The target, a GGDEF domain-containing protein from Actinomycetes: MTREPFTPTVRSQTDLEAAWRRLMGPWSFGGQSVWMMLIVDDVPLPQLTEITETDEPDVQITANLAALLRRLEDDVVPGARFAFLLSRPGSGFITALDRRRASALYDAARAAAVSCEVVHLATKGAIRPIPPDELDALAPTA

The starting design, a 63-residue minibinder: SNKRKARVRVTLAPGEVPEASMIIDDDKDGPASVELFYDVAFEVIKAAIERQRLLDAGLIKPN

Predicted complex (target, then binder):
């Protein structure tokens, strides 16, 4: 029983990052996860969802995630904003896979027509945003 | 191997942690297994949120 009450107001990327830091605290390198937080009236719901899935996003996973988000907003939490954090072992140097995973989350939210906050990446001792405009840049040369 | 374990887990304030797990075998199960997992994920998340609403309304008690 180590969880403290969680009632932050989340109106900005900075607020969101602080909320993630408080929720994640020290975390382990068990494997790759996607964490989802739903925010209603600027306050996160107390449910923090972890989905453990494969390394590689694909079109089917993205479509199924979009359907999940749409059903949640339609049937469970109308008006929610969705926030995602990618967690994995390893260093905080953003990889091509990290970019593809974040892009798939943004694509799912767009396809679902739900409000999506900036995606964050959590690695050992570090949390950082992966903004959509970092994903729209042309691939660097080899 | 093409087998992987997919898990959805919802962490709450004090109380039970709703969770579902399944194994996806990409060679055998393919798209239908992924769809089923996300259907289960929806139900797990919905149940956790609805339980909290009942607790907040005083309609059920913590266990």
């Amino acid at each position: 029983m180590t969880r403290e009450p969680f009632t932050p107001t989340v109106r900005s990327q900075t607020d969101l990052e602080a909320a993630w830091r408080r929720l994640m605290g020290p975390w382990s390198f068990g494997g790759q996860s996607v964490w989802m937080m739903l925010i209603v009236d600027d306050v996160p719901l107390p449910q923090l969802t972890e989905i453990t899935e494969t390394d590689e996003p694909d079109v089917q996973i993205t479509a199924n995630l979009a359907a999940l988000l749409r059903r949640l907003e339609d049937d469970v939490v109308p008006g929610a904003r969705f926030a995602f954090l990618l967690s994995r072992p390893g260093s905080g140097f953003i990889t091509a896979l990290d970019r593809r995973r974040a892009s798939a989350l943004y694509d799912a939210a767009r396809a679902a027509a739900v409000s999506c906050e900036v995606v964050h990446l959590a690695t050992k001792g570090a949390i950082r945003p992966i903004p959509p405009d970092e994903l729209d840049a042309l691939a660097p040369t080899a | 191997s093409n087998k992987r374990k997919a898990r959805v887990r919802v962490t709450l304030a004090p109380g039970e942690v709703p969770e579902a797990s399944m194994i996806i075998d990409d060679d055998k199960d393919g798209p239908a297994s992924v769809e089923l997992f996300y259907d289960v994920a929806f139900e797990v998340i919905k149940a956790a949120i609805e339980r909290q609403r009942l607790l907040d309304a005083g309609l059920i008690k913590p266990n």

The site on the target combined an exposed strand, L48 to T52, with a largely hydrophobic surface around L65, L68, L72 and V76. The binder's first strand paired with the target strand through backbone hydrogen bonds, while its helix laid Y38, F42, I45 and I49 along the hydrophobic surface.

All structures were modelled, and the effects on binding were predicted from them rather than measured. Each trial edited the best design so far, called the reference.

## Trial 1: E35D, Y38Q, A41H

Introducing E35D, Y38Q and A41H was predicted to lower binding sharply. In the binder's helix, Y38 had hydrogen-bonded to target E53 and rested against N64, L65 and L68, whereas E35 and A41 had only grazed the target. The variant could not be placed reliably. Losing the aromatic ring was a plausible cause, though a bulky histidine could also have crowded the interface.

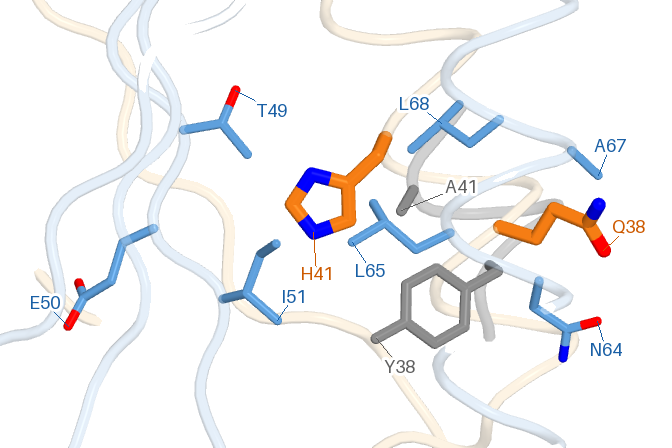
Y38Q and A41H near target N64, L65 and L68, with old side chains gray, new ones orange and target residues blue. Each close-up shows one of several predicted models, with close polar atoms joined by dashes; some don't hold up in repeat predictions, and the text doesn't count them.

## Trial 2: P14E, P31K

With P14E and P31K, the binder was predicted to hold the target more firmly, and this became the reference. Helix residue K31 kept proline's backbone hydrogen bond to target Q60 and added packing against it. In a binder loop, P14 had brushed target M1, while E14 found no lasting partner. Lysine's long chain may have supplied the gain, but the edits were not separated.

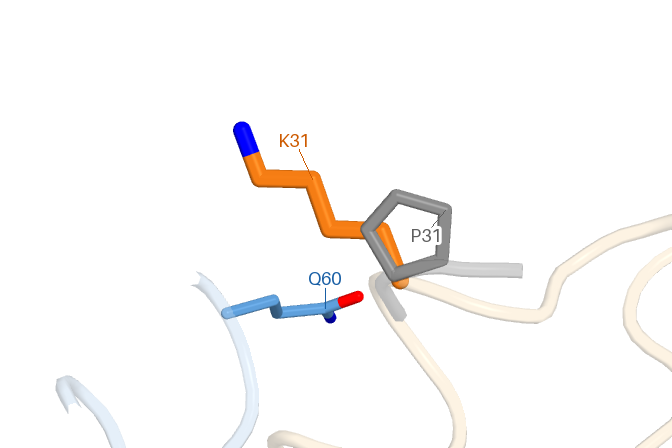
P31K beside target Q60.

## Trial 3: V10R, E43L

What V10R and E43L did, basically, was leave predicted binding as it was. Strand residue V10 had nestled against target Q47 and T49; R10 instead sat near the like charge of target R3. Helix residue L43 lost glutamate's faint contact with target R71. The binder shifted, so that its K5 and R7 took over the backbone pairing from R7 and R9, perhaps offsetting the losses. Neither edit was kept.

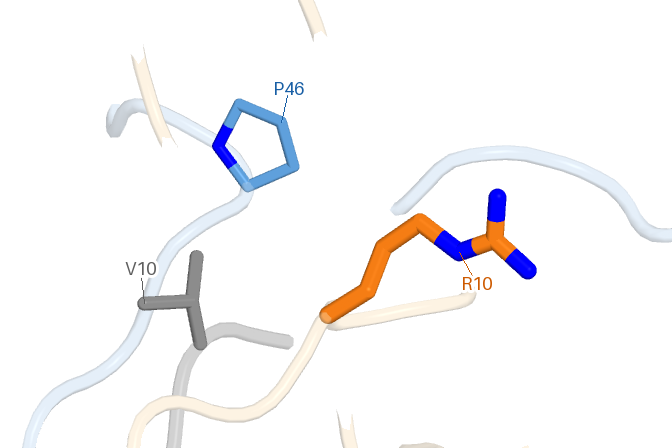
V10R near target P46, with the old binder laid onto the new pose.

## Trial 4: R7K

Introducing R7K was predicted to leave binding intact, and the reference stayed. This strand position lost its salt bridge to target E50 but kept its backbone pairing with T52 and made a further hydrogen bond there. The salt bridge appeared dispensable with lysine in place.

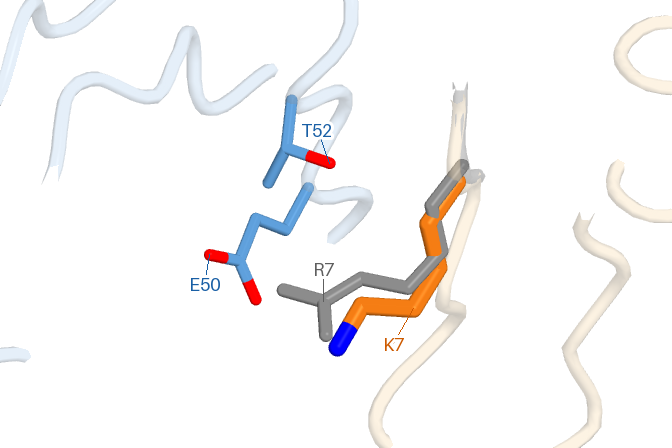
R7K beside target E50 and T52.

## Trial 5: E35Q, D39P, I49P

With E35Q, D39P and I49P, the modelled binder held the target far less firmly. Binder D39 had formed a salt bridge with target R71, and binder I49 had lain against target L45, Q47, V76 and V77; E35 was marginal. No dependable pose emerged. Proline lacks the backbone NH that a helix needs, so the edits may have distorted the helix as well as removing contacts.

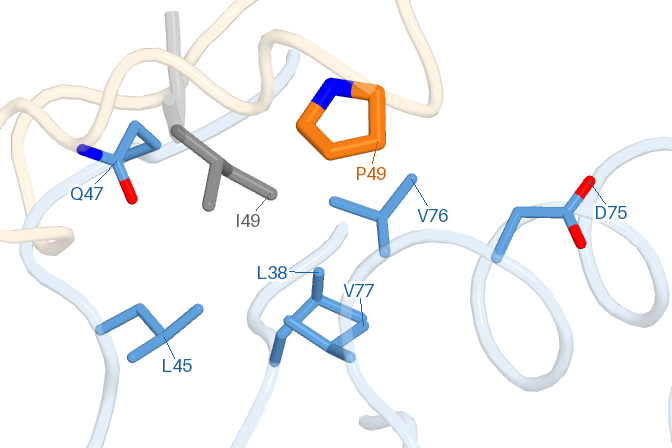
I49P near target L45, Q47, V76 and V77, with the variant laid onto the earlier pose.

## Trial 6: R4L, I49W, R53M

What R4L, I49W and R53M did was greatly reduce predicted binding. In the reference, strand residue R4 made a salt bridge and a hydrogen bond with target E53, and helix residue R53 hydrogen-bonded to the backbone of target V76. Neither nonpolar replacement could do this, and tryptophan may have been too large for the space I49 occupied. With the variant's placement uncertain, the causes remained entangled.

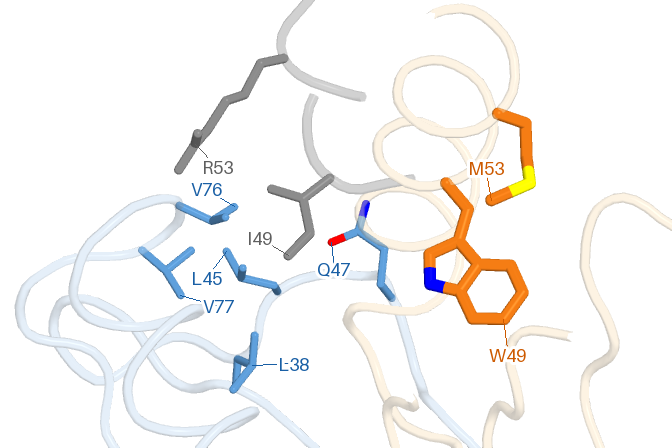
I49W and R53M near target L45, V76 and V77, with the variant laid onto the earlier pose.

## Trial 7: R7E, A48R

Introducing R7E and A48R was predicted to lower binding. Binder E7 still paired with target T52, but lost the salt bridge and brought a like charge toward target E50. In the helix, A48's backbone hydrogen bond to target Q47 gave way to a glancing contact. Since lysine had been tolerated at position 7, charge reversal or A48R seemed a likelier cause than the missing bridge alone.

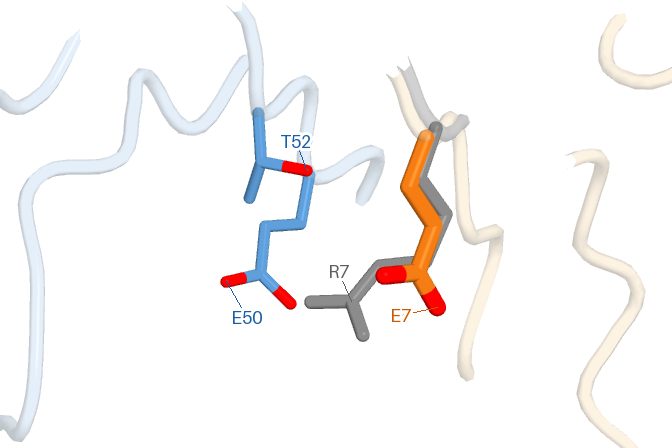
R7E beside target E50 and T52.

## Trial 8: A6P, A13M, A41Q

With A6P, A13M and A41Q, the binder was expected to hold the target much less firmly. Its A6 had packed against target E53, while loop residue A13 and helix residue A41 had skimmed target P46 and L68, respectively. The variant had no convincing placement. Proline may have disturbed the pairing strand, or the larger side chains may have lacked room.

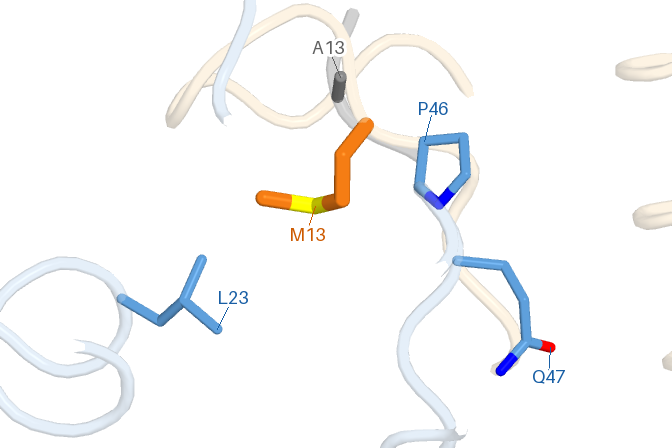
A13M near target L23, P46 and Q47.

## Trial 9: K31R, I45L

What K31R and I45L did, basically, was reduce predicted binding. Binder R31 lost lysine's hold on target Q60. Further along the helix, I45 had touched target T49, L68 and L72, whereas L45 reached Q47 and L72. Binder A6 and V34 also lost packing. Both edits conserved chemistry, suggesting that side-chain shape mattered at one or both positions.

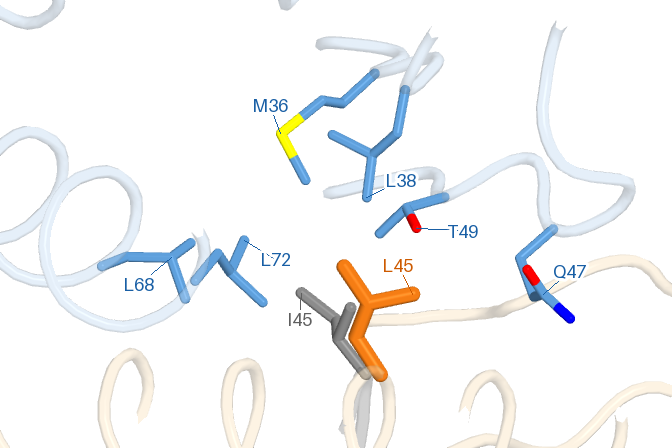
I45L among target Q47, T49, L68 and L72.

## Trial 10: S33Q

Introducing S33Q was predicted to raise binding, and the variant became the reference. Neither side chain at this helix position made steady contact with the target, so the contacts did not explain the gain. Glutamine generally suits helices better than serine and may have steadied this one.

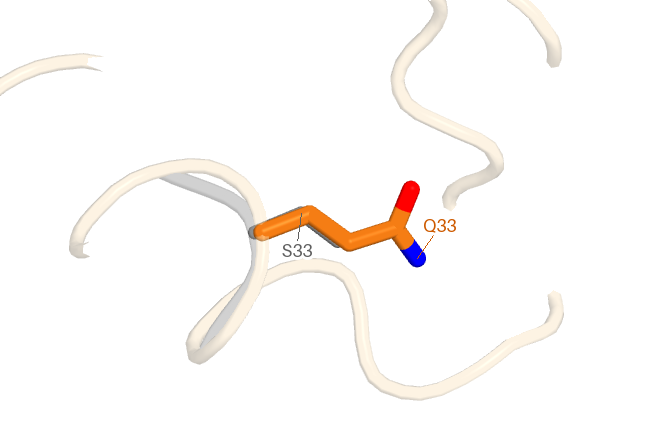
S33Q, with no target residue close enough to draw.

## Trial 11: L12Q, F42D, I49T

With L12Q, F42D and I49T, the modelled binder held the target far less firmly. Its F42 had covered target L68, R71, L72 and V76, and its L12 and I49 had both leaned on target Q47. No reliable pose was found. All three edits made hydrophobic positions more polar, and burying aspartate among leucines was probably especially costly, though it was not tried alone.

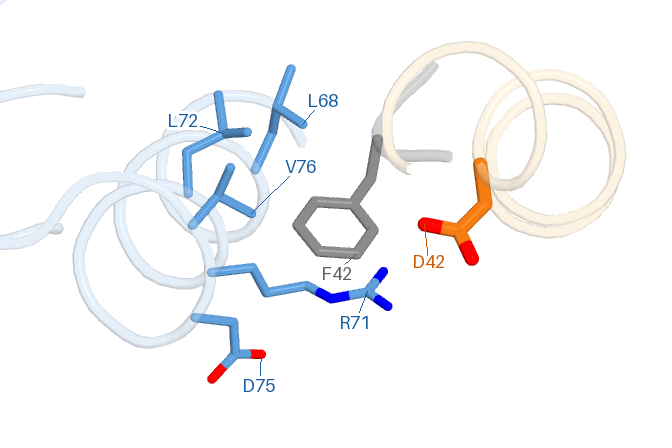
F42D near target L68, R71, L72 and V76, with the variant laid onto the earlier pose.

## Trial 12: R7K

What R7K did, now alongside Q33, was leave predicted binding as it was. Lysine again gave up the salt bridge to target E50 while preserving the backbone bond to T52, a contact that needs no particular side chain. The edit was not kept.

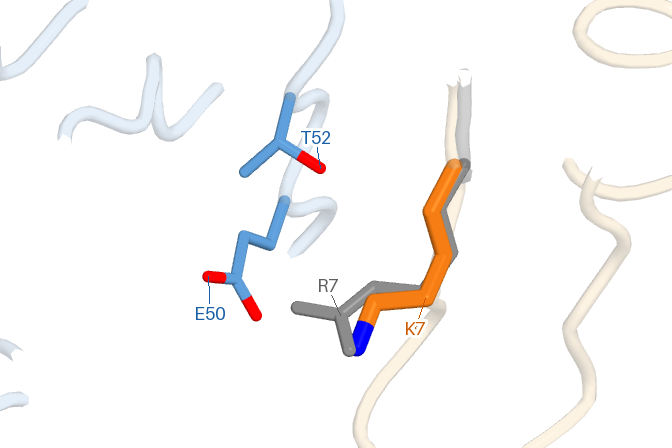
R7K near target E50 and T52.

## Trial 13: A47D

Introducing A47D was predicted to leave binding intact. This helix position had no steady target contact before or after, which probably let it accept a charge. Binder V34 gained packing against target N64 without evident benefit, and the reference stayed.

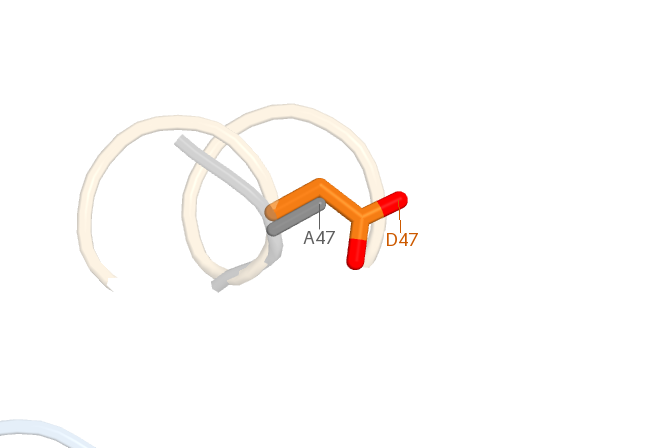
A47D, with no target residue near enough to show.

## Trial 14: V10I, A13S

With V10I and A13S, the binder was predicted to hold the target about as firmly. Strand residue I10, beta-branched like valine, preserved the packing against target Q47 and T49. Loop residue S13 lost only a light touch on target P46. Neither edit was carried forward.

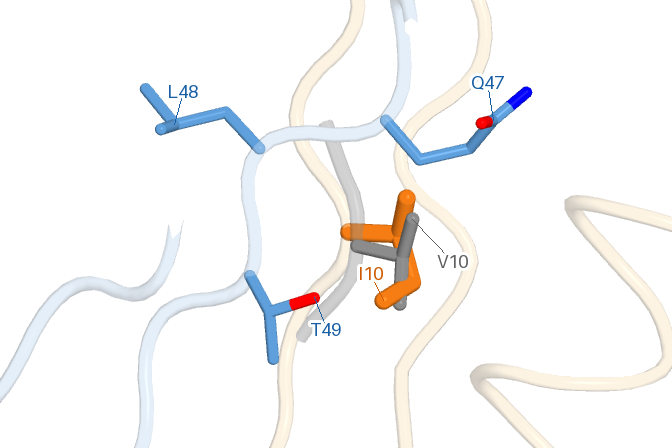
V10I beside target Q47, L48 and T49.

## Trial 15: A6R, R9K

What A6R and R9K did was reduce predicted binding. On the binder's strand, position 6 moved its packing from target E53 to I51, and K9 kept the backbone bond to target E50 but lost arginine's salt bridge. Binder R7 lost its bridge too, and binder R4 and Y38 lost hydrogen bonds to target E53. The penalty may have reflected this wider loss of polar contacts.

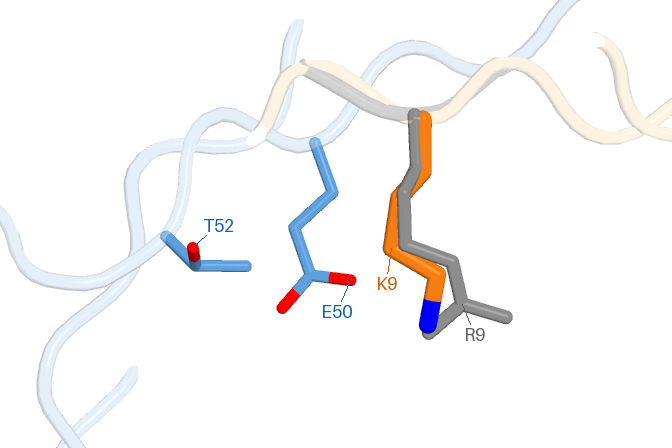
R9K beside target E50 and T52.

## Trial 16: D26E

Introducing D26E was predicted to leave binding intact. The edit conserved the charge at a binder loop position that engaged the target in neither form, consistent with its lack of effect. It was not kept.

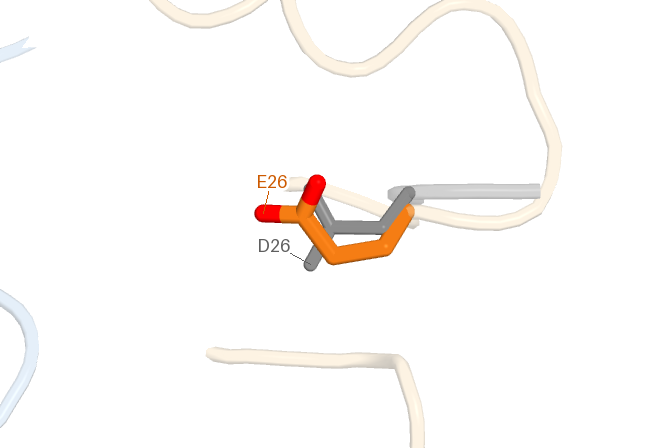
D26E, with no target residue close enough to draw.

## Trial 17: R7K, P18K, E50A

With R7K, P18K and E50A, the binder was predicted to hold the target more firmly, and all three entered the reference. K7 again kept the backbone bond to target T52 and lost the salt bridge. Binder positions 18, on the second strand, and 50, in the helix, had no steady target contact in either form.

Elsewhere, binder A13 and Q52 gained packing against target P46 and Q47, respectively, while binder R4, L12 and A48 lost contacts. These exchanges did not clearly explain the gain. R7K alone had been neutral, which pointed to the other edits or to the combination.

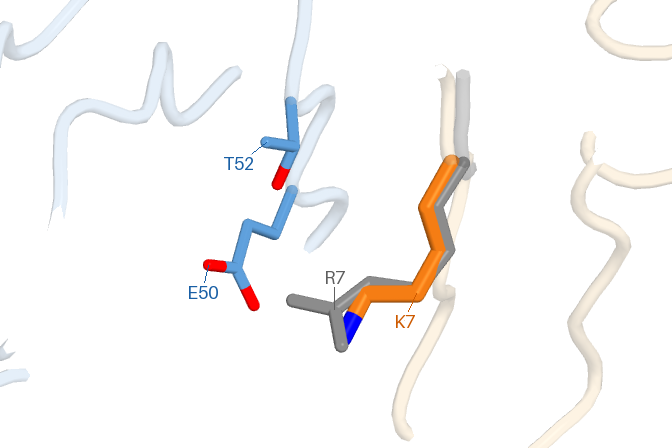
R7K next to target E50 and T52.

## Trial 18: A6S, R9N, R53D

What A6S, R9N and R53D did, basically, was reduce predicted binding. On the binder's strand, position 6 remained peripheral, and N9 kept the backbone pairing with target E50 while adding a hydrogen bond to it. In the helix, D53 lost arginine's bond to the backbone of target V76, and Q52 came away from target Q47. Aspartate is short and cannot normally donate that bond, making R53D a plausible but unproven cause.

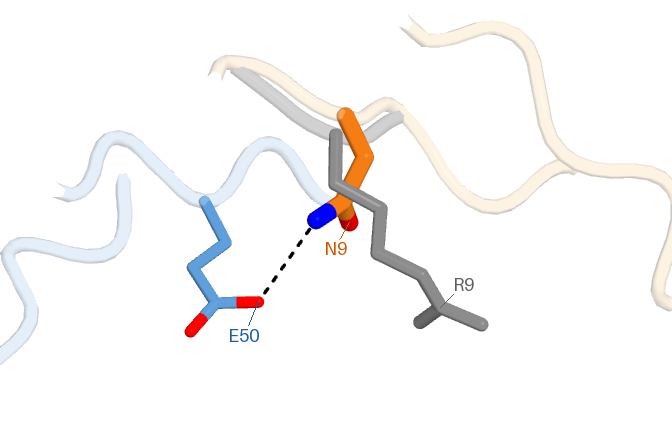
R9N beside target E50.

## Trial 19: V8L, F42H, I45N

Introducing V8L, F42H and I45N was predicted to lower binding severely. Helix residues F42 and I45 had both pressed against target L68 and L72, while binder V8 had only brushed the target strand. The variant could not be positioned with confidence. Polar replacements probably undermined the hydrophobic centre, though a contribution from V8L could not be excluded.

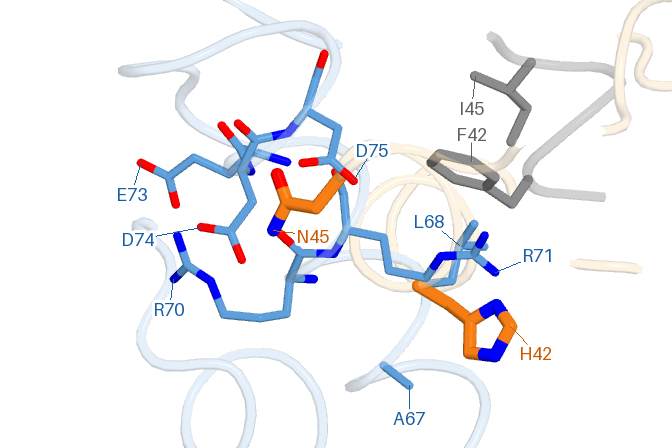
I45N and F42H near target L68, R71 and D75, with the variant laid onto the earlier pose.

## The final design

The best design overall came from trial 17: SNKRKAKVRVTLAEGEVKEASMIIDDDKDGKAQVELFYDVAFEVIKAAIARQRLLDAGLIKPN

It carried R7K, P14E, P18K, P31K, S33Q and E50A. Its predicted binding was far better than that of the starting design, and its interface was modelled with confidence.

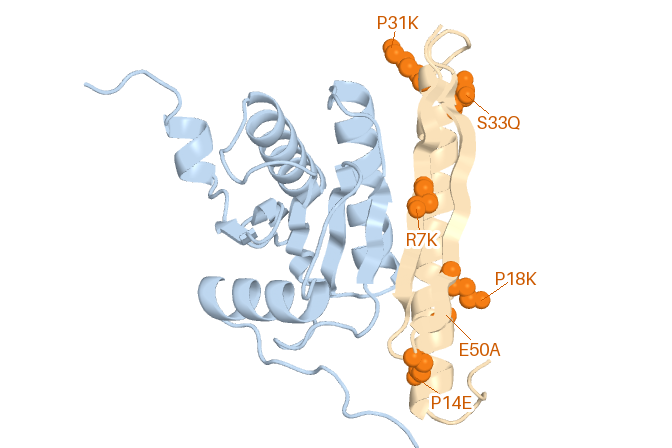
The final complex, with the target pale blue, the binder pale orange and side chains that differ from the start as orange spheres.

The predictions favored a binder strand whose positions 7, 9 and 11 paired with the backbone of target T52, E50 and L48. Arginine or lysine suited position 7, arginine was retained at 9, and valine or isoleucine preserved the packing at 10.

On the helix, they favored aromatic Y38 and F42 and branched, hydrophobic I45 and I49 across the target surface from L65 to V76. Around this core, binder K31 met target Q60, D39 paired with target R71, and R53 donated a hydrogen bond to the backbone of target V76. Glutamine at 33 helped without steady contact.

Because the losing edits came in groups, the cautions were less specific. The predictions disfavored designs with proline within the pairing strand or the body of the helix, bulky replacements for A41, acidic residues at binder positions 7 or 53, and polar or oversized side chains in the hydrophobic core of the interface.